Single edits to a nanobody against an ESX-1 secretion-associated protein

Target, ESX-1 secretion-associated protein: MGTFDSLMRRADGLLDRACSTGFIGYAQSALTSAQRAFTTASDTYETVESQRLMSDARDLLTRMHRGADVTRWGLVR

Starting nanobody (numbered sequentially, as is the target): QLQLVESGGGLVQAGGSMRLSCAASRNIAGLVMGWHRQAPGKQRELVAKIFETLTSYADSVKGRFTISRDNTKNTVYLQMNSLKVEDTAVYYCAAVIASTYETYWGQGTQVTVSS

Predicted starting complex, target first:
Amino acid sequence: MGTFDSLMRRADGLLDRACSTGFIGYAQSALTSAQRAFTTASDTYETVESQRLMSDARDLLTRMHRGADVTRWGLVR
Amino acid sequence: QLQLVESGGGLVQAGGSMRLSCAASRNIAGLVMGWHRQAPGKQRELVAKIFETLTSYADSVKGRFTISRDNTKNTVYLQMNSLKVEDTAVYYCAAVIASTYETYWGQGTQVTVSS
Repeated sequence: MGTFDSLMRRADGLLDRACSTGFIGYAQSALTSAQRAFTTASDTYETVESQRLMSDARDLLTRMHRGADVTRWGLVR
Repeated sequence: QLQLVESGGGLVQAGGSMRLSCAASRNIAGLVMGWHRQAPGKQRELVAKIFETLTSYADSVKGRFTISRDNTKNTVYLQMNSLKVEDTAVYYCAAVIASTYETYWGQGTQVTVSS
């Protein structure tokens, strides 16, 4: 399992945990992990995948800051 | 669709500096932009990339090269300092389209570093 894959899986798991708990810290950590994946990405596929996950994390953070309901999965996949 | 035109290349002595520019035919905000290079007989390699304010560099250029963008001019720059002979290559600007997983390339600009 390479570093990129580890960072992506961590970010994805943290997003799931953020949605299930409502704790913004998990979404913040997911963004950090996705950003690290982006800097590690070595090809177009990895670059796009990490870019999308960063966007998901930012969207979730925005919803949480607005007090929007995040108990339902609202991220587009 | 999207056209990228590099400029600023040329001949420079080792230890010198050079700035490359990449003009895009339309808005580049929200895109991942990058610089790649290809030396004779070698594969094209990523040099630097930028998404919003997040940047990444190949280990061989860290501390010497800086990627930046000016979205109002639809332009991406590569500032190259402390140039080495091994930096000699054709440099290509690239734009990644997330919705299609496509990469658009410029025609390239030659950078030649002499000792």

All structures and changes in binding were computed, not measured.

The first trial made the edit A98W in CDR3 of the binder, where the alanine backbone hydrogen-bonded to target R52. The variant had a far lower predicted affinity than the starting design, which remained the baseline. No reliable complex emerged, so the cause was uncertain, but the bulky indole may not have fitted beside the target helix.

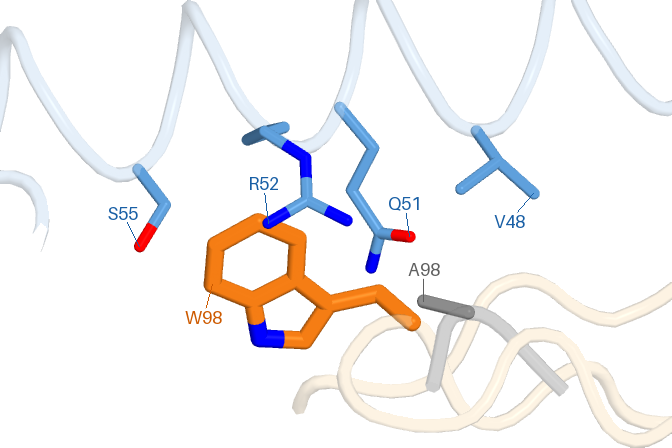
A98W near target V48, Q51, R52 and S55, with the old side chain in gray, the new one in orange and target residues in blue. In every panel, a dashed line is a polar contact in that particular model; only those that persist from model to model count as bonds in the text.

Trial 2, V96E, replaced a CDR3 valine that only grazed target T44 and V48. Relative to the baseline, predicted affinity was lowered, and the edit was dropped. Glutamate lay more closely against both residues, but partly burying a charge beside these uncharged side chains probably cost more than the packing returned.

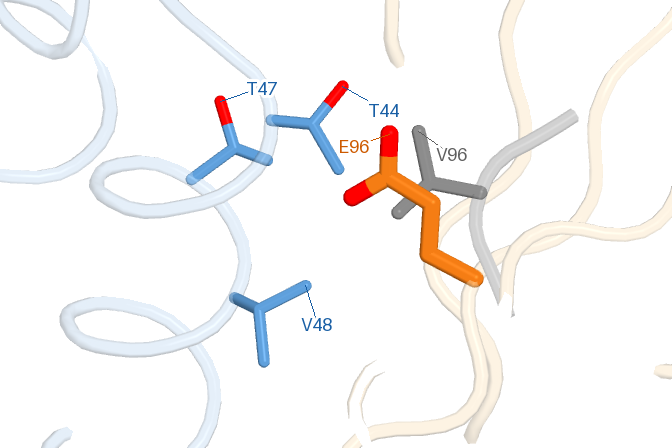
V96E beside target T44, T47 and V48.

Trial 3 introduced K49Y in CDR2. The lysine hydrogen-bonded to the backbone of target F38 and A41 and also rested against F38. K49Y was predicted to come out far behind the baseline and was discarded. Its binding mode was unresolved. A rigid phenol probably could not reach the backbone oxygens as lysine's flexible, amine-tipped chain had.

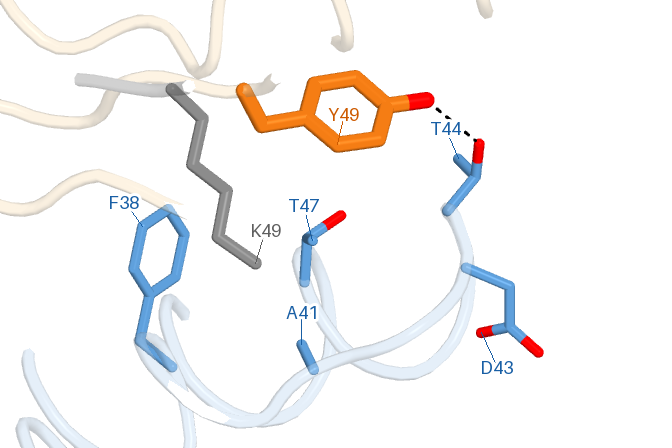
K49Y with target F38, A41, D43, T44 and T47.

Trial 4, Y101V, changed a CDR3 tyrosine that lay against target Y45, V48 and E49 and hydrogen-bonded to E49. The variant's computed affinity was lower than the baseline's, so tyrosine stayed. Valine still touched Y45 and V48, and binder V96 settled against target T44, but contact with E49 was lost, which may have contributed to the decline.

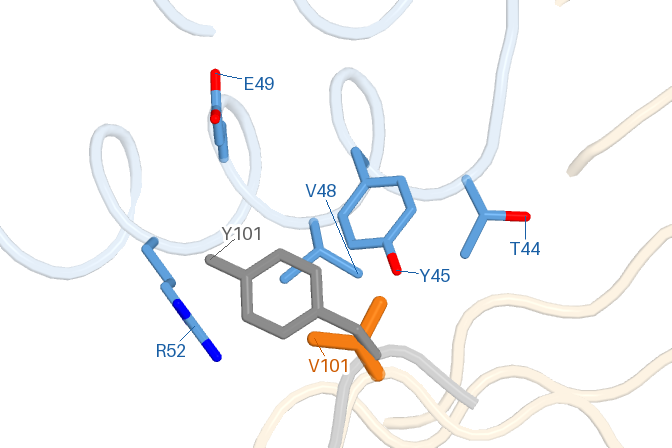
Y101V with target T44, Y45, V48, E49 and R52.

Trial 5 replaced the same tyrosine with a larger aromatic residue, Y101W. Modelled affinity was greatly lowered relative to the baseline, and the edit was rejected. The binder could not be placed with confidence. Tryptophan presumably could not reproduce tyrosine's fit along the helix or its hydrogen bond to target E49.

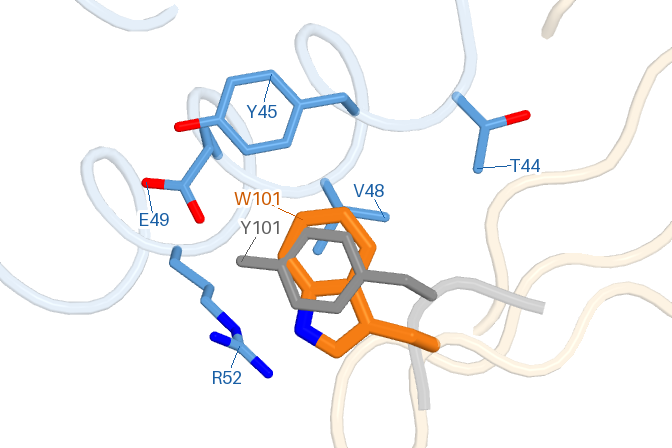
Y101W near target T44, Y45, V48, E49 and R52.

Trial 6, Y101P, put proline in place of that tyrosine. This variant was expected to fall far behind the baseline and was not kept. It gave no dependable model of the complex. Besides removing the ring and hydroxyl, proline restricts the backbone and may have distorted CDR3.

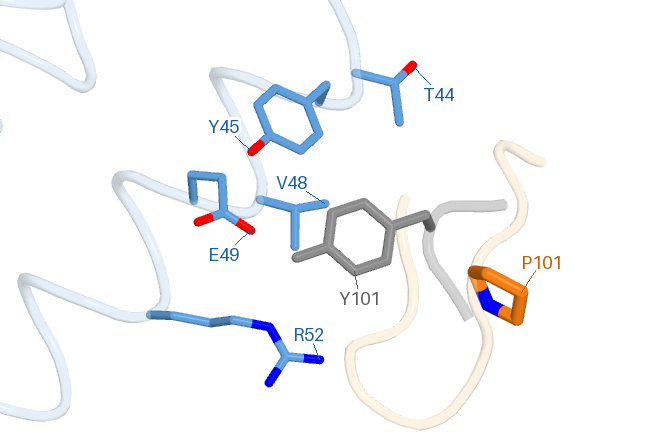
Y101P laid onto the baseline pose, with target T44, Y45, V48, E49 and R52.

Trial 7 made the edit E52Q in CDR2, where glutamate formed a salt bridge with target R58. The variant's predicted affinity was similar to that of the baseline, which kept E52. Glutamine hydrogen-bonded to R58 instead, suggesting that a neutral polar partner served this arginine about as well as a charged one.

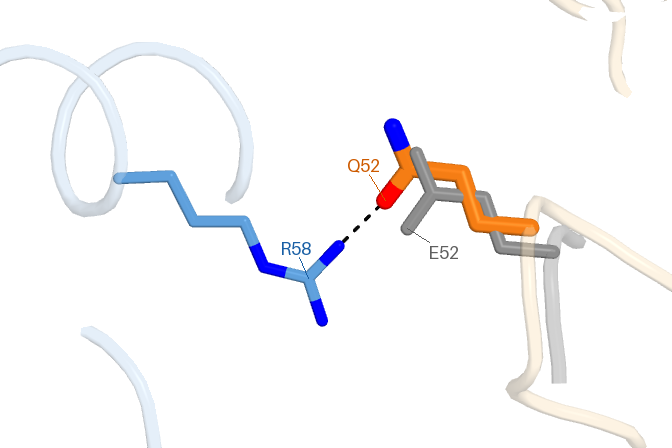
E52Q beside target R58.

Trial 8, K49Q, replaced the binder lysine that bonded to the backbone of target F38 and A41. Relative to the baseline, computed affinity was sharply lowered, and lysine was retained. The new contacts could not be assigned reliably. Glutamine can donate hydrogen bonds but is shorter and neutral, so this result and K49Y together suggested a need for lysine's reach, charge or both.

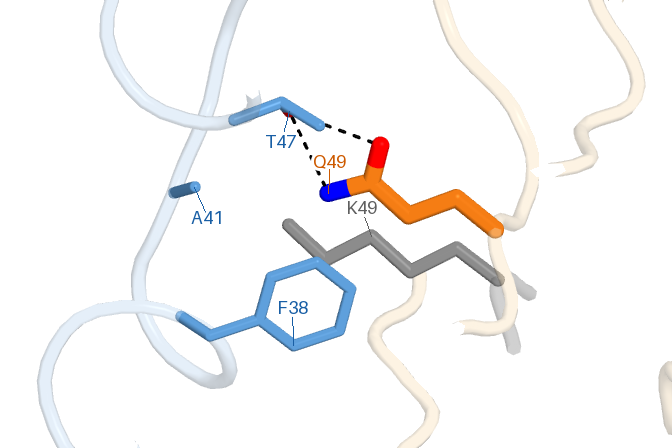
K49Q with target F38, A41 and T47.

Trial 9 applied V96H to the valine that lightly touched target T44 and V48. V96H was predicted to come out about level with the baseline and was not adopted. Histidine fitted against both residues, and binder K49 gained contact with target T47, but binder T103 lost its hydrogen bond to target T44. These changes may have cancelled. The tolerance of histidine also suggested that charge, more than size, had hindered V96E.

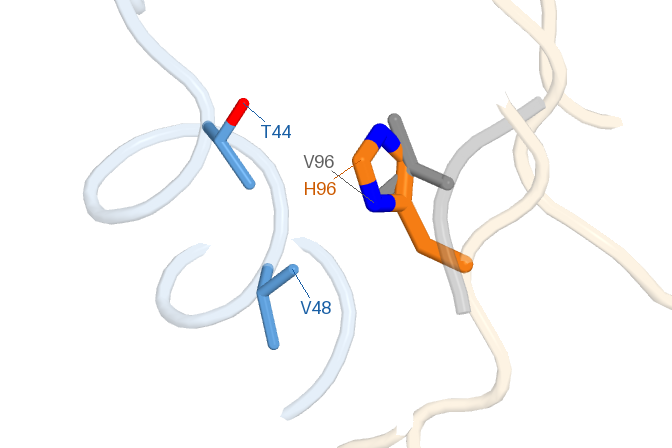
V96H beside target T44 and V48.

Trial 10, Y101K, put a positive side chain in place of the tyrosine that met target Y45, V48 and E49. The variant had a far lower modelled affinity than the baseline and was set aside. Although lysine could in principle pair with E49, no trustworthy bound arrangement was found. A flexible, charged chain was probably a poor match for Y45 and V48.

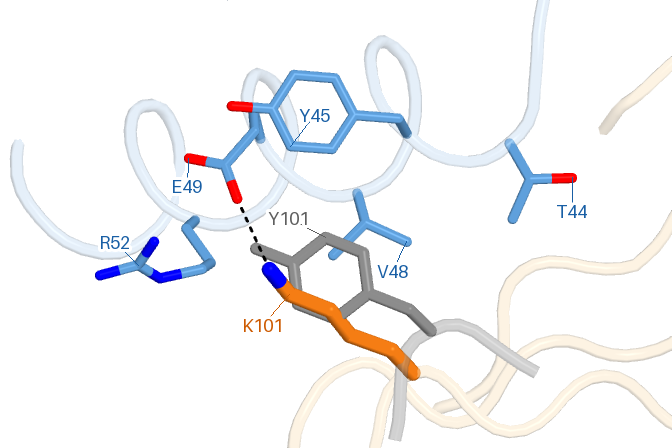
Y101K with target T44, Y45, V48, E49 and R52.

Trial 11, Y101F, removed only the hydroxyl from the tyrosine that bonded to target E49. Predicted affinity was greatly lowered relative to the baseline, which was unchanged. The binder's position was uncertain, but so small an edit pointed to the hydroxyl as important. The contacts did not explain why valine, which also lacks it, had fared less badly.

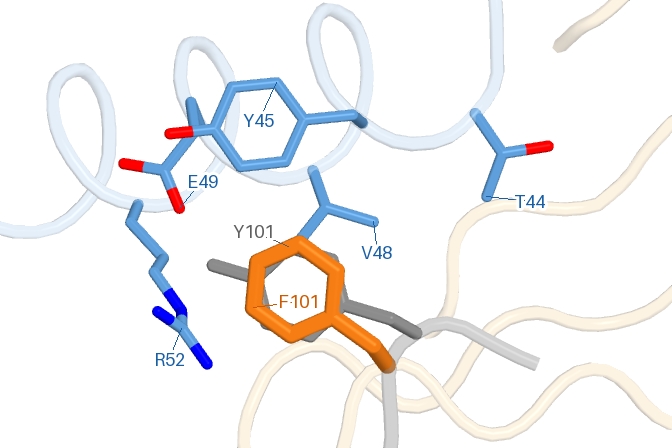
Y101F near target T44, Y45, V48, E49 and R52.

Trial 12 introduced S56A in CDR2, where serine touched target T39 and hydrogen-bonded to its backbone. S56A was predicted to come out ahead and became the new baseline. Alanine stayed against T39 without the hydrogen bond, while binder K49 gained contact with target T39 and binder V96 with target T47. The serine's bond may not have repaid the cost of stripping water from its hydroxyl, and the binder may have seated more closely without it.

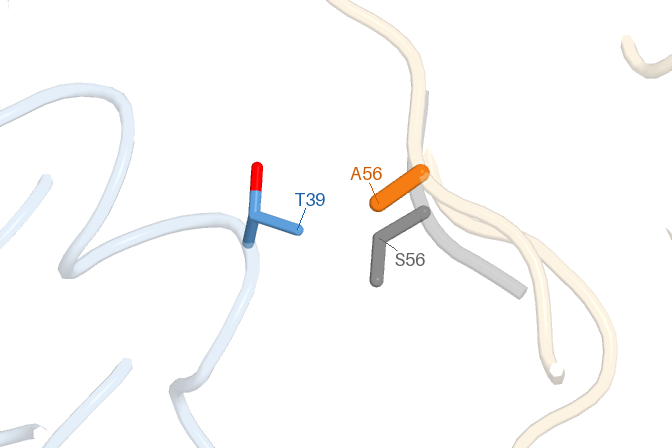
S56A beside target T39.

Trial 13 added V32T in CDR1, where valine sat against target F38, T47 and Q51. The variant had a higher computed affinity than the S56A baseline, and the edit was carried forward. Threonine preserved the packing with F38 and T47 and formed a hydrogen bond to Q51. Having nearly the shape of valine, it probably filled the same space while giving the target's amide a polar partner.

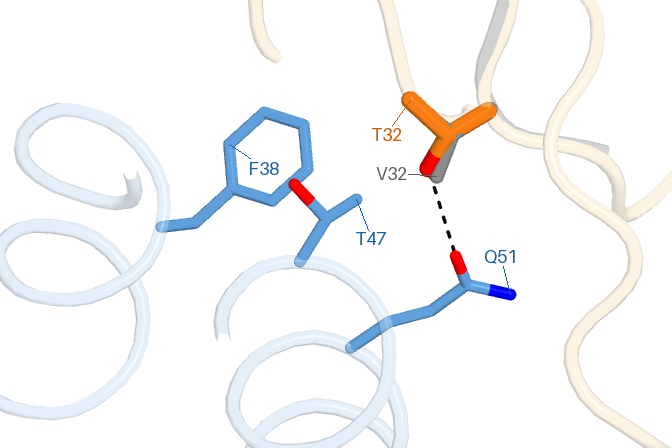
V32T with target F38, T47 and Q51.

Trial 14, L54F, changed a CDR2 leucine that contacted target Q35, F38 and M54. Relative to the baseline, predicted affinity was raised, and L54F joined S56A and V32T. Phenylalanine touched the same residues, so new partners did not account for the gain. Its larger, flat ring may have covered the hydrophobic surface of F38 and M54 more fully.

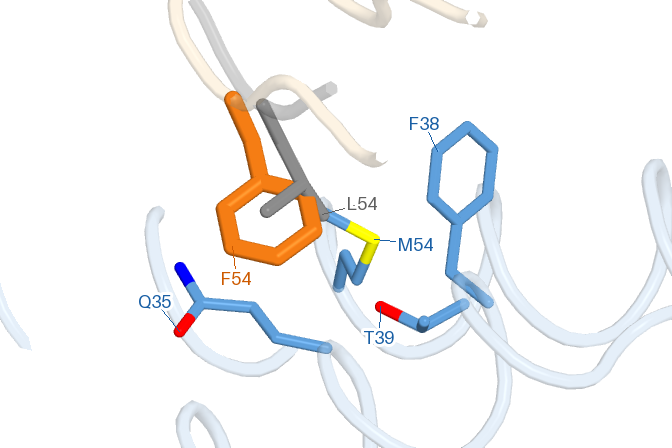
L54F with target Q35, F38, T39 and M54.

Trial 15, F54E, exchanged that phenylalanine, lying on target Q35, F38 and M54, for an acid. The variant was expected to trail the baseline by a wide margin, and F54 was retained. Glutamate kept those neighbours, hydrogen-bonded to Q35 and reached target R58 to form a salt bridge. These additions apparently could not offset losing the ring and placing a charge against F38 and M54.

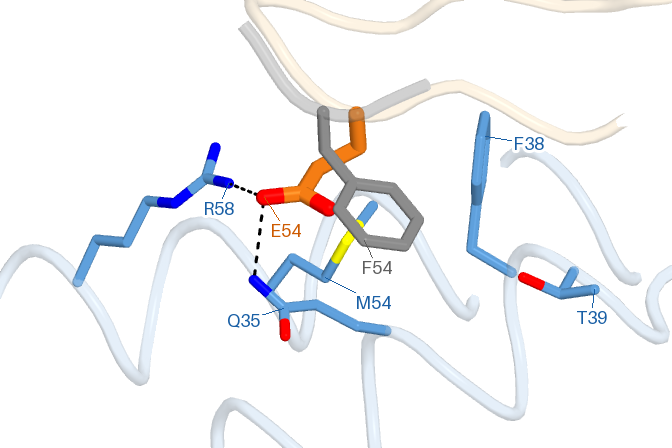
F54E with target Q35, F38, T39, M54 and R58.

Trial 16 made the edit A56H at the binder alanine resting on target T39. The variant's modelled affinity was similar to that of the baseline, which kept alanine. Histidine likewise touched only T39, suggesting that the position had room for a larger side chain but gained nothing from it.

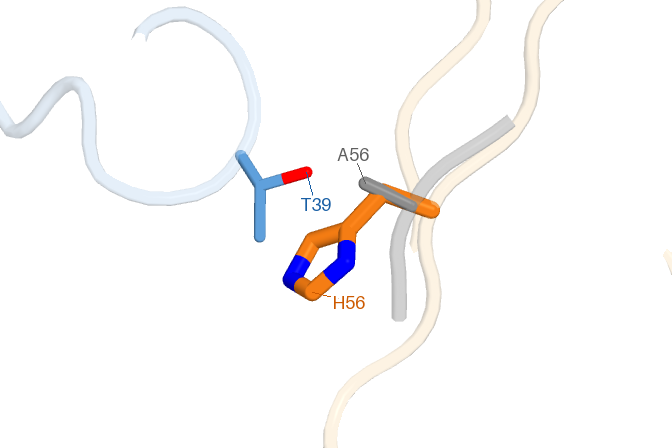
A56H beside target T39.

The best design carried V32T, L54F and S56A. It was predicted to bind far better than the starting nanobody, and its interface was modelled with confidence.

Final sequence: QLQLVESGGGLVQAGGSMRLSCAASRNIAGLTMGWHRQAPGKQRELVAKIFETFTAYADSVKGRFTISRDNTKNTVYLQMNSLKVEDTAVYYCAAVIASTYETYWGQGTQVTVSS

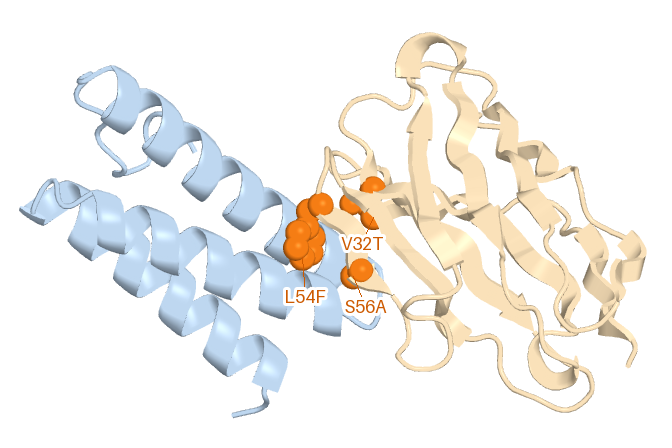
The whole final complex, with the target in pale blue, the binder in pale orange and the side chains changed by V32T, L54F and S56A as orange spheres.

On this largely helical site, the predictions favored a binder anchored by K49, bonding to the backbone of target F38 and A41, and by Y101, which in the final model lay along target Y45, V48 and R52 and hydrogen-bonded to E49 and R52. Around target F38 and M54 they favored an aromatic ring at binder position 54, alongside the unedited binder F51. Threonine was preferred to valine at binder position 32, where it could bond to target Q51, and alanine to serine at position 56, where histidine did about as well as alanine. Binder position 52 accepted either an acid or an amide opposite target R58, and position 96 either valine or histidine. The predictions argued against replacing binder K49 or Y101, even with phenylalanine at 101, against a side chain as bulky as tryptophan at 98, and against negative charge at 54 or 96, even where it added contacts.